Mutating a minibinder against a Campylobacter flavin reductase

The target was the Rrf2-linked NADH-flavin reductase of Campylobacter, or possibly one domain of it. The binding site consisted of an exposed strand edge, hydrophobic helix surfaces flanking it, and charged residues at the rim. All structures and binding outcomes described here were computed rather than measured.

Target sequence: MAAHLVNLLEGTSTRLIVVGGAGTLFVDSKGTMLMDTPDFPAAYMGVVKATAESYFELKGSTNVLWTYVSPAGDYDANGARTGKYVLGGDDLILNSKNESYISYADLALAIIDELKNKKFIQKRFTAVCERA

Starting minibinder: QTFVLVLKRLENGKKVAYLYRDDDDDEMPVRSAVVDDDDDNTKIKFPGMNDKDLRKFLIAILEELKDEYEKDDDDEDDETIKELSKLIEELKQ

Folding the sequences together gives this model.
Amino acid sequence: MAAHLVNLLEGTSTRLIVVGGAGTLFVDSKGTMLMDTPDFPAAYMGVVKATAESYFELKGSTNVLWTYVSPAGDYDANGARTGKYVLGGDDLILNSKNESYISYADLALAIIDELKNKKFIQKRFTAVCERA
Amino acid sequence: QTFVLVLKRLENGKKVAYLYRDDDDDEMPVRSAVVDDDDDNTKIKFPGMNDKDLRKFLIAILEELKDEYEKDDDDEDDETIKELSKLIEELKQ
């Protein structure tokens, strides 16, 4: 999937945002990814592998204006729009309650803000917010 | 199946949104007063989301986009804001 988009968009000025998964976020300094931790739910592994593949395909591109968005580990469709999120890069981050949590509303805000701010061109970001 | 949200900036500065399926099914386009072209745009992909969750996330994105247009104090955006509102309501059904 991502390789097809890279081929289609290479050499253009089109911005590509891929909202993928948290599985490739690092959880320690040894390079352990969240999807590779012992407690990672097996039921999600099929989806997580697909989103991880899209990340690695994008990461190799230098001619596409990609940004990969990793939600937090707890990605809440029903969570409140707080309007306050904290950005991270490749590492899993936690909110003030030590939760890897983001609401759909606050992640949507982070994405719209990134379209304006252009901080993560050819980079990945993650985001957390407070559970309200 | 998955969806692609395409955000385009037109030559006159107007921003439009199109929603269609990644496959060969494009039955849910965003209504826009503007024609597609090769100009700069933003494509947002959502691999791995089921349709129900994706609908909720698309609503969240469109609400934030609408808020951005409302902040601009630009009366020229009123039609775009109305079109975004229609798409949001269609997704909520």
């Amino acid at each position: 999937m991502a390789a097809h988009l890279v081929n289609l968009l290479e050499g253009t000025s089109t911005r590509l945002i891929v909202v993928g998964g948290a599985g490739t976020l690092f959880v320690d300094s040894k390079g352990t990814m969240l999807m590779d931790t012992p407690d990672f739910p097996a039921a999600y592994m099929g989806v997580v592998k697909a989103t991880a593949e899209s990340y690695f395909e994008l990461k190799g591109s230098t001619n596409v204006l990609w940004t990969y968005v990793s939600p937090a580990g707890d990605y809440d469709a029903n969570g409140a729009r707080t309007g306050k999120y904290v950005l991270g890069g490749d590492d899993l981050i936690l909110n003030s309650k030590n939760e890897s949590y983001i609401s759909y509303a606050d992640l949507a805000l982070a994405i719209i803000d990134e379209l304006k701010n252009k901080k993560f061109i050819q980079k990945r970001f993650t985001a957390v917010c407070e559970r309200a | 199946q998955t969806f692609v949200l395409v955000l385009k900036r037109l030559e006159n500065g107007k921003k439009v949104a199109y929603l269609y399926r990644d496959d060969d099914d494009d039955e849910m386009p965003v209504r826009s007063a503007v024609v597609d072209d090769d100009d700069d745009n933003t494509k947002i992909k959502f691999p791995g989301m089921n349709d129900k969750d994706l609908r909720k996330f698309l609503i969240a994105i469109l609400e934030e986009l609408k808020d951005e247009y409302e902040k601009d104090d630009d009366d020229e955006d009123d039609e775009t804001i109305k079109e975004l509102s229609k798409l949001i309501e269609e997704l909520k059904q």

The binder's third strand and the loop before it made backbone hydrogen bonds to target R15, I17 and V19, while its second helix lay along target Y104 to K116. Each variant was made from the running best, initially this starting design.

The K45H, F57Y, E68A variant was assessed for binding and predicted to bind far less strongly than the running best. Binder F57 had nestled among target V19, Y75, Y104, L107, A108 and I111. The pose shifted, and tyrosine kept only Y75, Y104 and L107, perhaps because its hydroxyl suited this hydrophobic pocket poorly. Binder H45 gained contact with target L5 and V18, but A68 lost the salt bridge to target K116. No single mutation could be blamed, and none was kept.

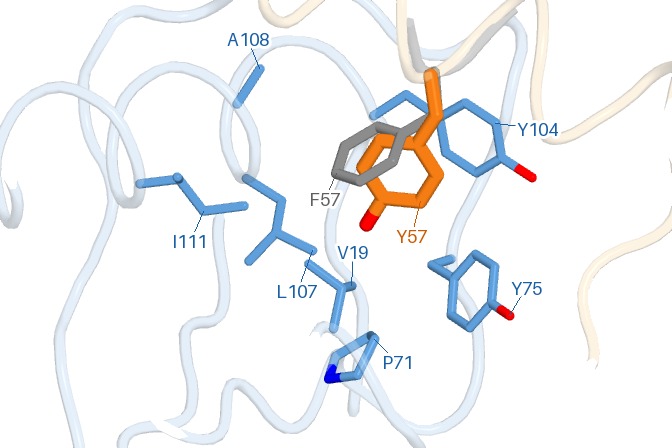
F57Y among target residues including V19, Y75, Y104 and I111, with the old side chain gray, the new one orange and the target's residues blue. Each close-up shows one of several predicted models, with close polar atoms joined by dashes; only those that persist from model to model count as bonds in the text.

After K43M, F46Y and E68G, the predicted affinity was lower. Binder M43 left target T14 for L5, L9 and L16, and Y46 rested against target V19 as phenylalanine had. The pose shifted here too. Glycine gave up the salt bridge to target K116 and tends to destabilize helices, which may have outweighed the new packing. The starting design stayed in place.

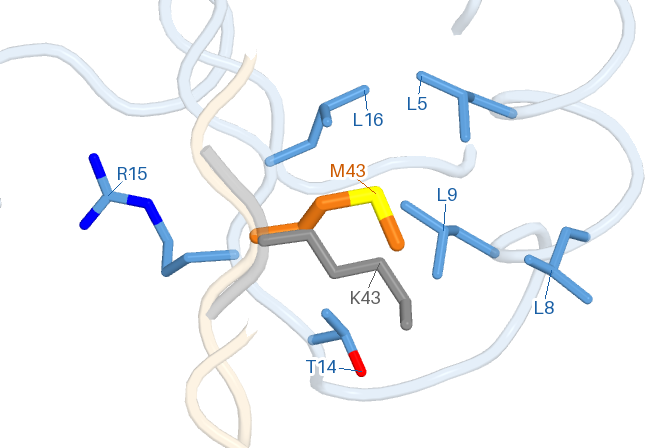
K43M beside target L5, L9, T14 and L16.

Benchmarked against the running best, D53G ranked lower for predicted binding and was dropped. Binder D53, in the second helix, had leaned on target Y104, which glycine hardly reached. Lost packing, a more flexible helix or both could explain the result.

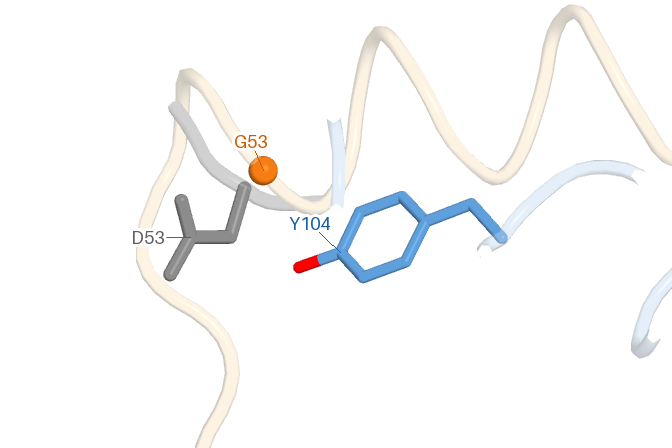
D53G next to target Y104.

When K43L, P47D and D67R were assessed together, the variant was predicted to bind more strongly. On the binder's third strand, L43 traded target T14 for L5 and L16, natural partners for leucine. Binder P47 had touched target V18, whereas D47 formed a backbone hydrogen bond with target V19 and a hydrogen bond to S54. Proline lacks an amide hydrogen, so replacing it may have eased strand pairing. Binder R67 newly touched target R81, despite their like charges. The credit could not be divided, and all three mutations were carried forward.

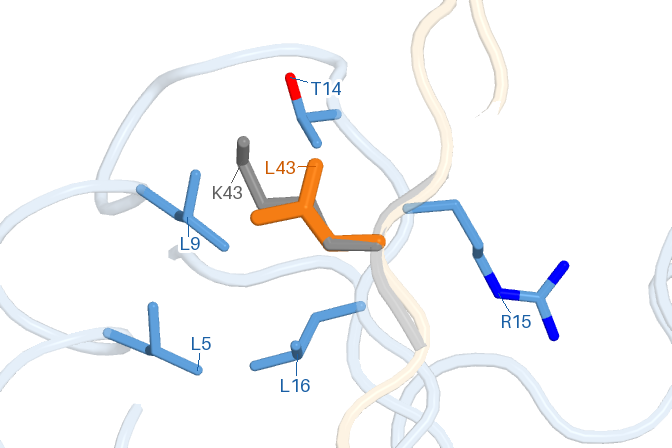
K43L near target L5, L9, T14 and L16.

After F46Y, I61R and L65I, the modelled affinity was far lower. Binder I61, in the second helix, had sat against target A108, whereas arginine only grazed A108, I111, I112 and L115. Binder Y46 and I65 kept their contacts with target V19 and I112, but binder F57 lost its hold on V19. A charge facing such a hydrophobic surface was the likeliest cause, though it was not tested alone. All three were discarded.

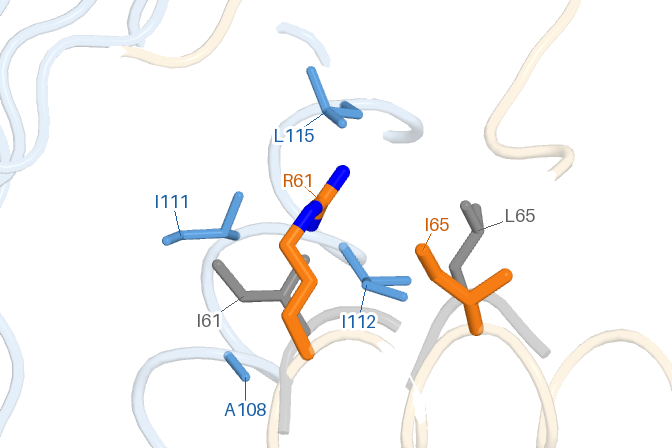
I61R and L65I facing target A108, I111, I112 and L115.

Compared with the running best, K15Y ranked higher for computed binding. Lysine at this position in the binder's second strand had made no lasting contact, but tyrosine lay against target L115, probably covering exposed hydrophobic surface with its ring. Binder V30 also gained contact with target L8, and binder T42 with target I17. This variant became the running best.

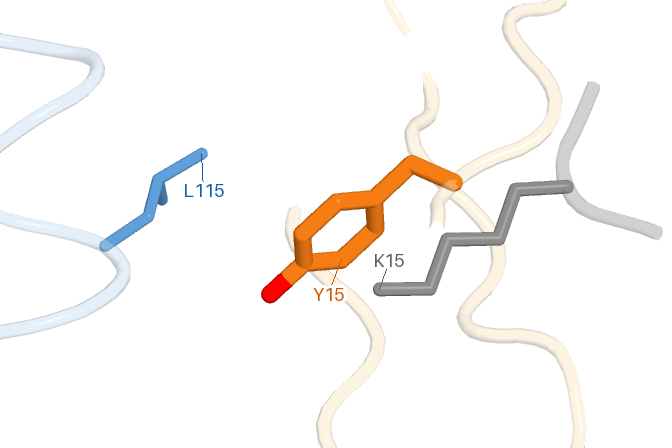
K15Y beside target L115.

The V4L, F57M, L65A variant was assessed next and predicted to bind about as strongly as the running best. Binder position 4 stayed out of the interface. Binder M57 still met target Y75, Y104, L107 and A108 but not V19 or I111, and binder A65 only brushed target I112, where leucine had made full contact. These losses appeared tolerable, but the mutations were not adopted.

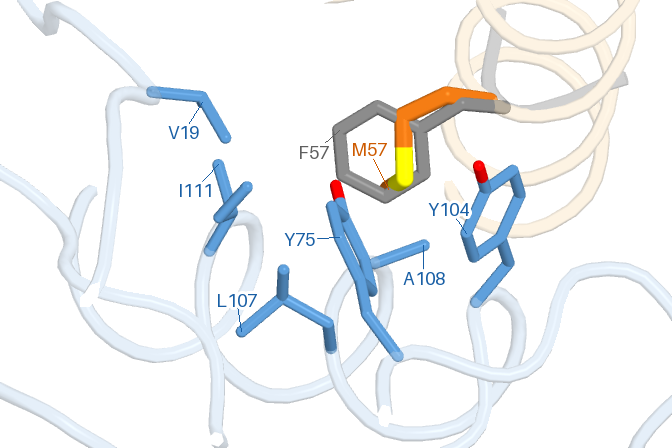
F57M among target V19, Y75, Y104, L107, A108 and I111.

After D37E, the predicted affinity was about the same. Binder D37, in a loop, had made a backbone hydrogen bond to target S13, and glutamate found no stable partner. That bond seemed to contribute little. The running best kept its aspartate.

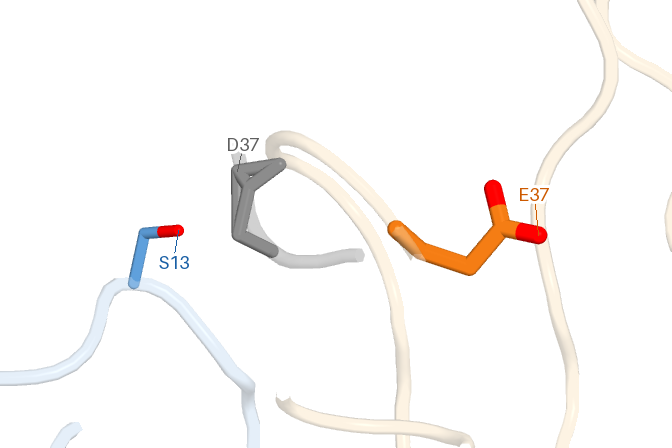
D37E near target S13.

Benchmarked against the running best, F57M alone ranked about equally for predicted binding and was not kept. Methionine again lost target V19 and I111 while holding the rest of the pocket. A flexible hydrophobic side chain could apparently stand in for the aromatic ring.

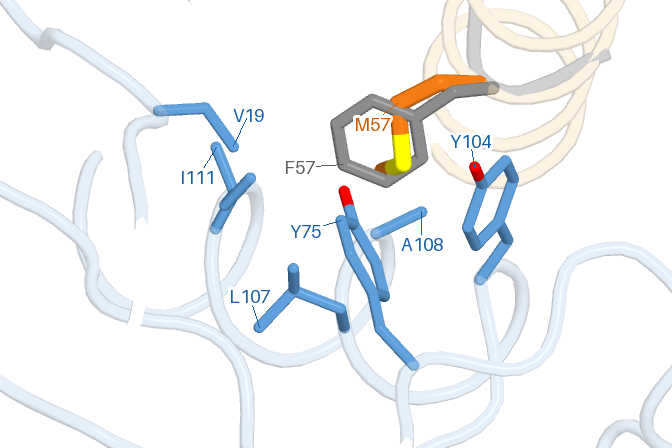
F57M with target V19, Y75, Y104 and I111 around it.

Assessed for binding, the D37R, N41Q, D47L variant was expected to bind about as strongly as the running best. Binder R37 exchanged the bond to target S13 for contact with T12, and binder Q41 added a hydrogen bond to target T14. Binder L47 gave up the bond to target S54 but lay against V18, G20 and T51 and kept the backbone bond to V19. Packing may have compensated for the lost polar contact. None of the three was retained.

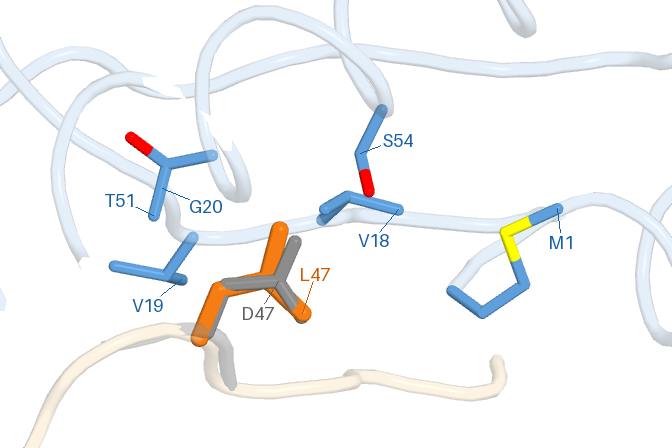
D47L near target V18, V19, G20, T51 and S54.

After E64K, R67F and E68V, the computed affinity was lower. Binder E64 and E68 had formed salt bridges with target R81 and K116, and both bridges disappeared. Binder K64 still touched target L109 and I112, while binder F67 and V68 made no persistent contact. The positively charged rim probably favored acidic partners, although the three effects could not be separated. The variant was dropped.

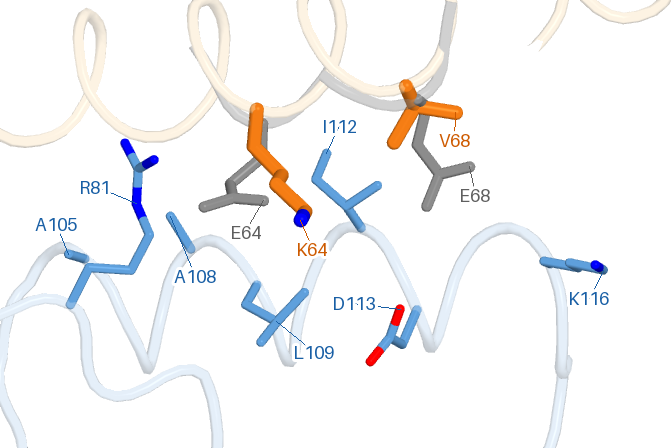
E64K and E68V opposite target R81, L109, I112 and K116.

Set against the running best, S85D ranked about equally for modelled binding and was left out. Neither serine nor aspartate at this site in the binder's third helix engaged the target, which fitted the neutral result.

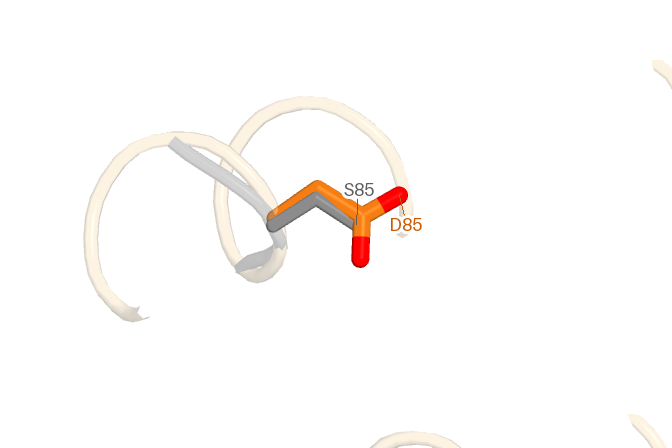
S85D, with no target residue close enough to be drawn.

When V34I was assessed, it was predicted to bind about as strongly as the running best. Valine in the binder's first helix had touched target L8 and L9, whereas isoleucine touched only L9, and binder V30 also lost L8. The extra methyl group seemed to offer nothing, and valine stayed.

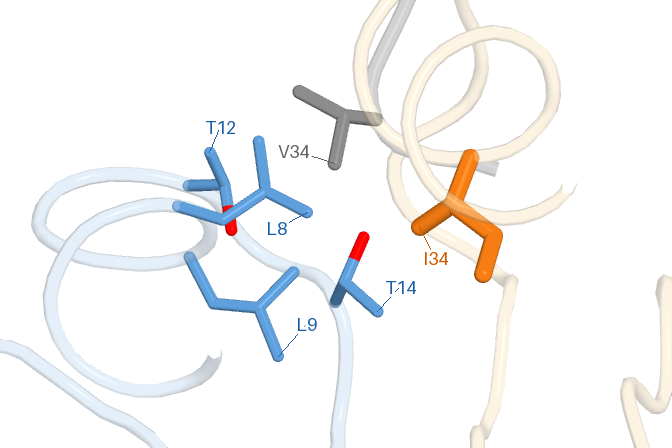
V34I beside target L8, L9, T12 and T14.

After E70L, the expected affinity was essentially unchanged. Although position 70 belonged to the binder's second helix, neither side chain held a contact with the target, so its charge probably mattered little. The mutation was not carried forward.

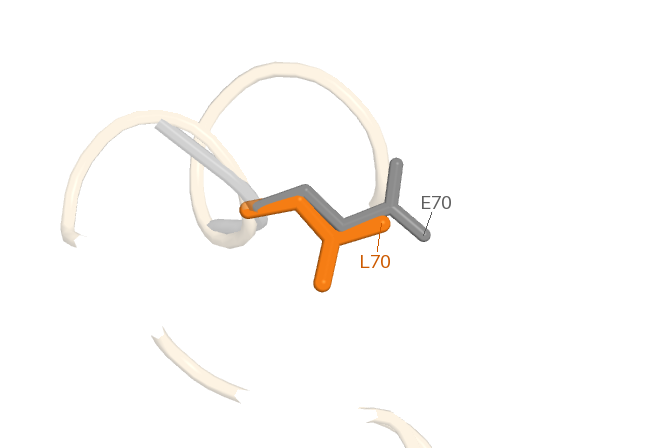
E70L, with no target residue near enough to appear.

Benchmarked against the running best, the I44T, K45A, L65Y variant ranked far lower for predicted binding. Binder T44 still touched target I17, but with a smaller, more polar side chain. Binder A45 kept its backbone bonds while swapping target L5 for M1. Binder Y65 reached target L115 as well as I112, and binder Y15 lost L115. Thinner packing along the strand or crowding by the new tyrosine might have been responsible, but the contacts did not settle it. None was kept.

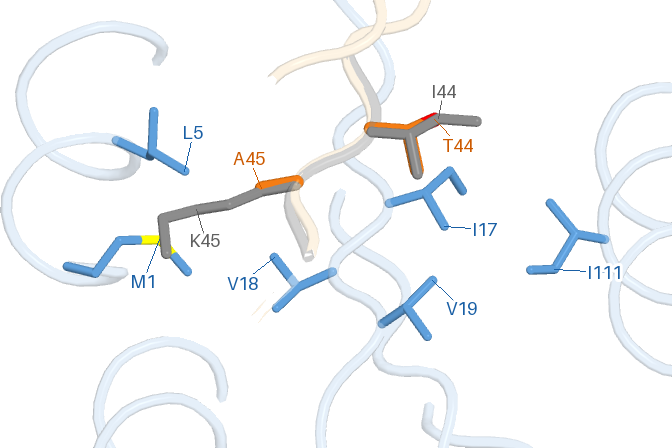
K45A and I44T near target M1, L5, I17 and V19.

The F46L, M49Q, D53E variant was assessed and computed to bind about as strongly as the running best. Binder L46 stayed against target V19. In the following loop, binder Q49 left target Y75 and Y104 and only skimmed V47, while binder E53 added a hydrogen bond to target Y104. Binder D47 lost its bonds to target V19 and S54. Gains and losses may have cancelled, and the running best was unchanged.

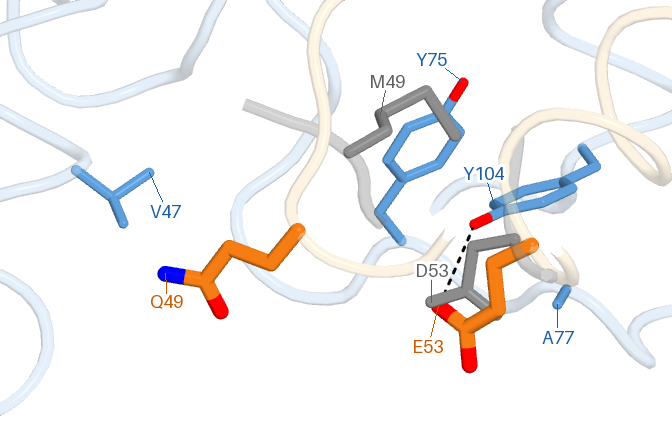
D53E and M49Q near target V47, Y75, A77 and Y104.

After E27Q, the predicted affinity was about the same. Glutamine in the binder's first helix reached target H4, where glutamate had made no regular contact, but binder V30 lost target L8. The exchange appeared to be even, and it was not adopted.

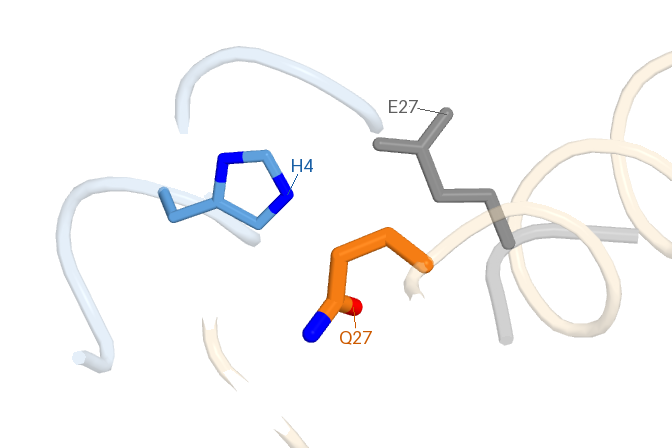
E27Q next to target H4.

The best design overall carried K15Y, K43L, P47D and D67R, and it was predicted to bind far more strongly than the starting design.

Final minibinder: QTFVLVLKRLENGKYVAYLYRDDDDDEMPVRSAVVDDDDDNTLIKFDGMNDKDLRKFLIAILEELKREYEKDDDDEDDETIKELSKLIEELKQ

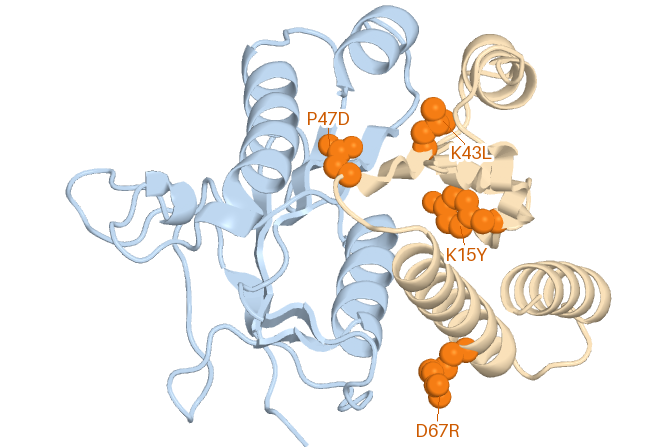
The whole final complex, with the target pale blue, the binder pale orange and the side chains that differ from the start as orange spheres.

For this target, the predictions favored a binder strand paired with target R15 to V19, bearing hydrophobic side chains at binder positions 43, 44 and 46. At binder position 47, aspartate and leucine both allowed a backbone bond that proline had not made. In the binder's second helix, they favored phenylalanine or methionine at 57, a side chain at 53 that reached target Y104, a hydrophobic residue at 61, and glutamates at 64 and 68 facing target R81 and K116. Tyrosine at binder position 15, against target L115, was the one gain traced to a single mutation.

The predictions argued against glycine at binder position 53. With less certainty, because these mutations came in groups, they also argued against tyrosine at 57, arginine at 61, smaller side chains at 44 and 45 together with a bulky one at 65, and removal of the salt bridges at the rim.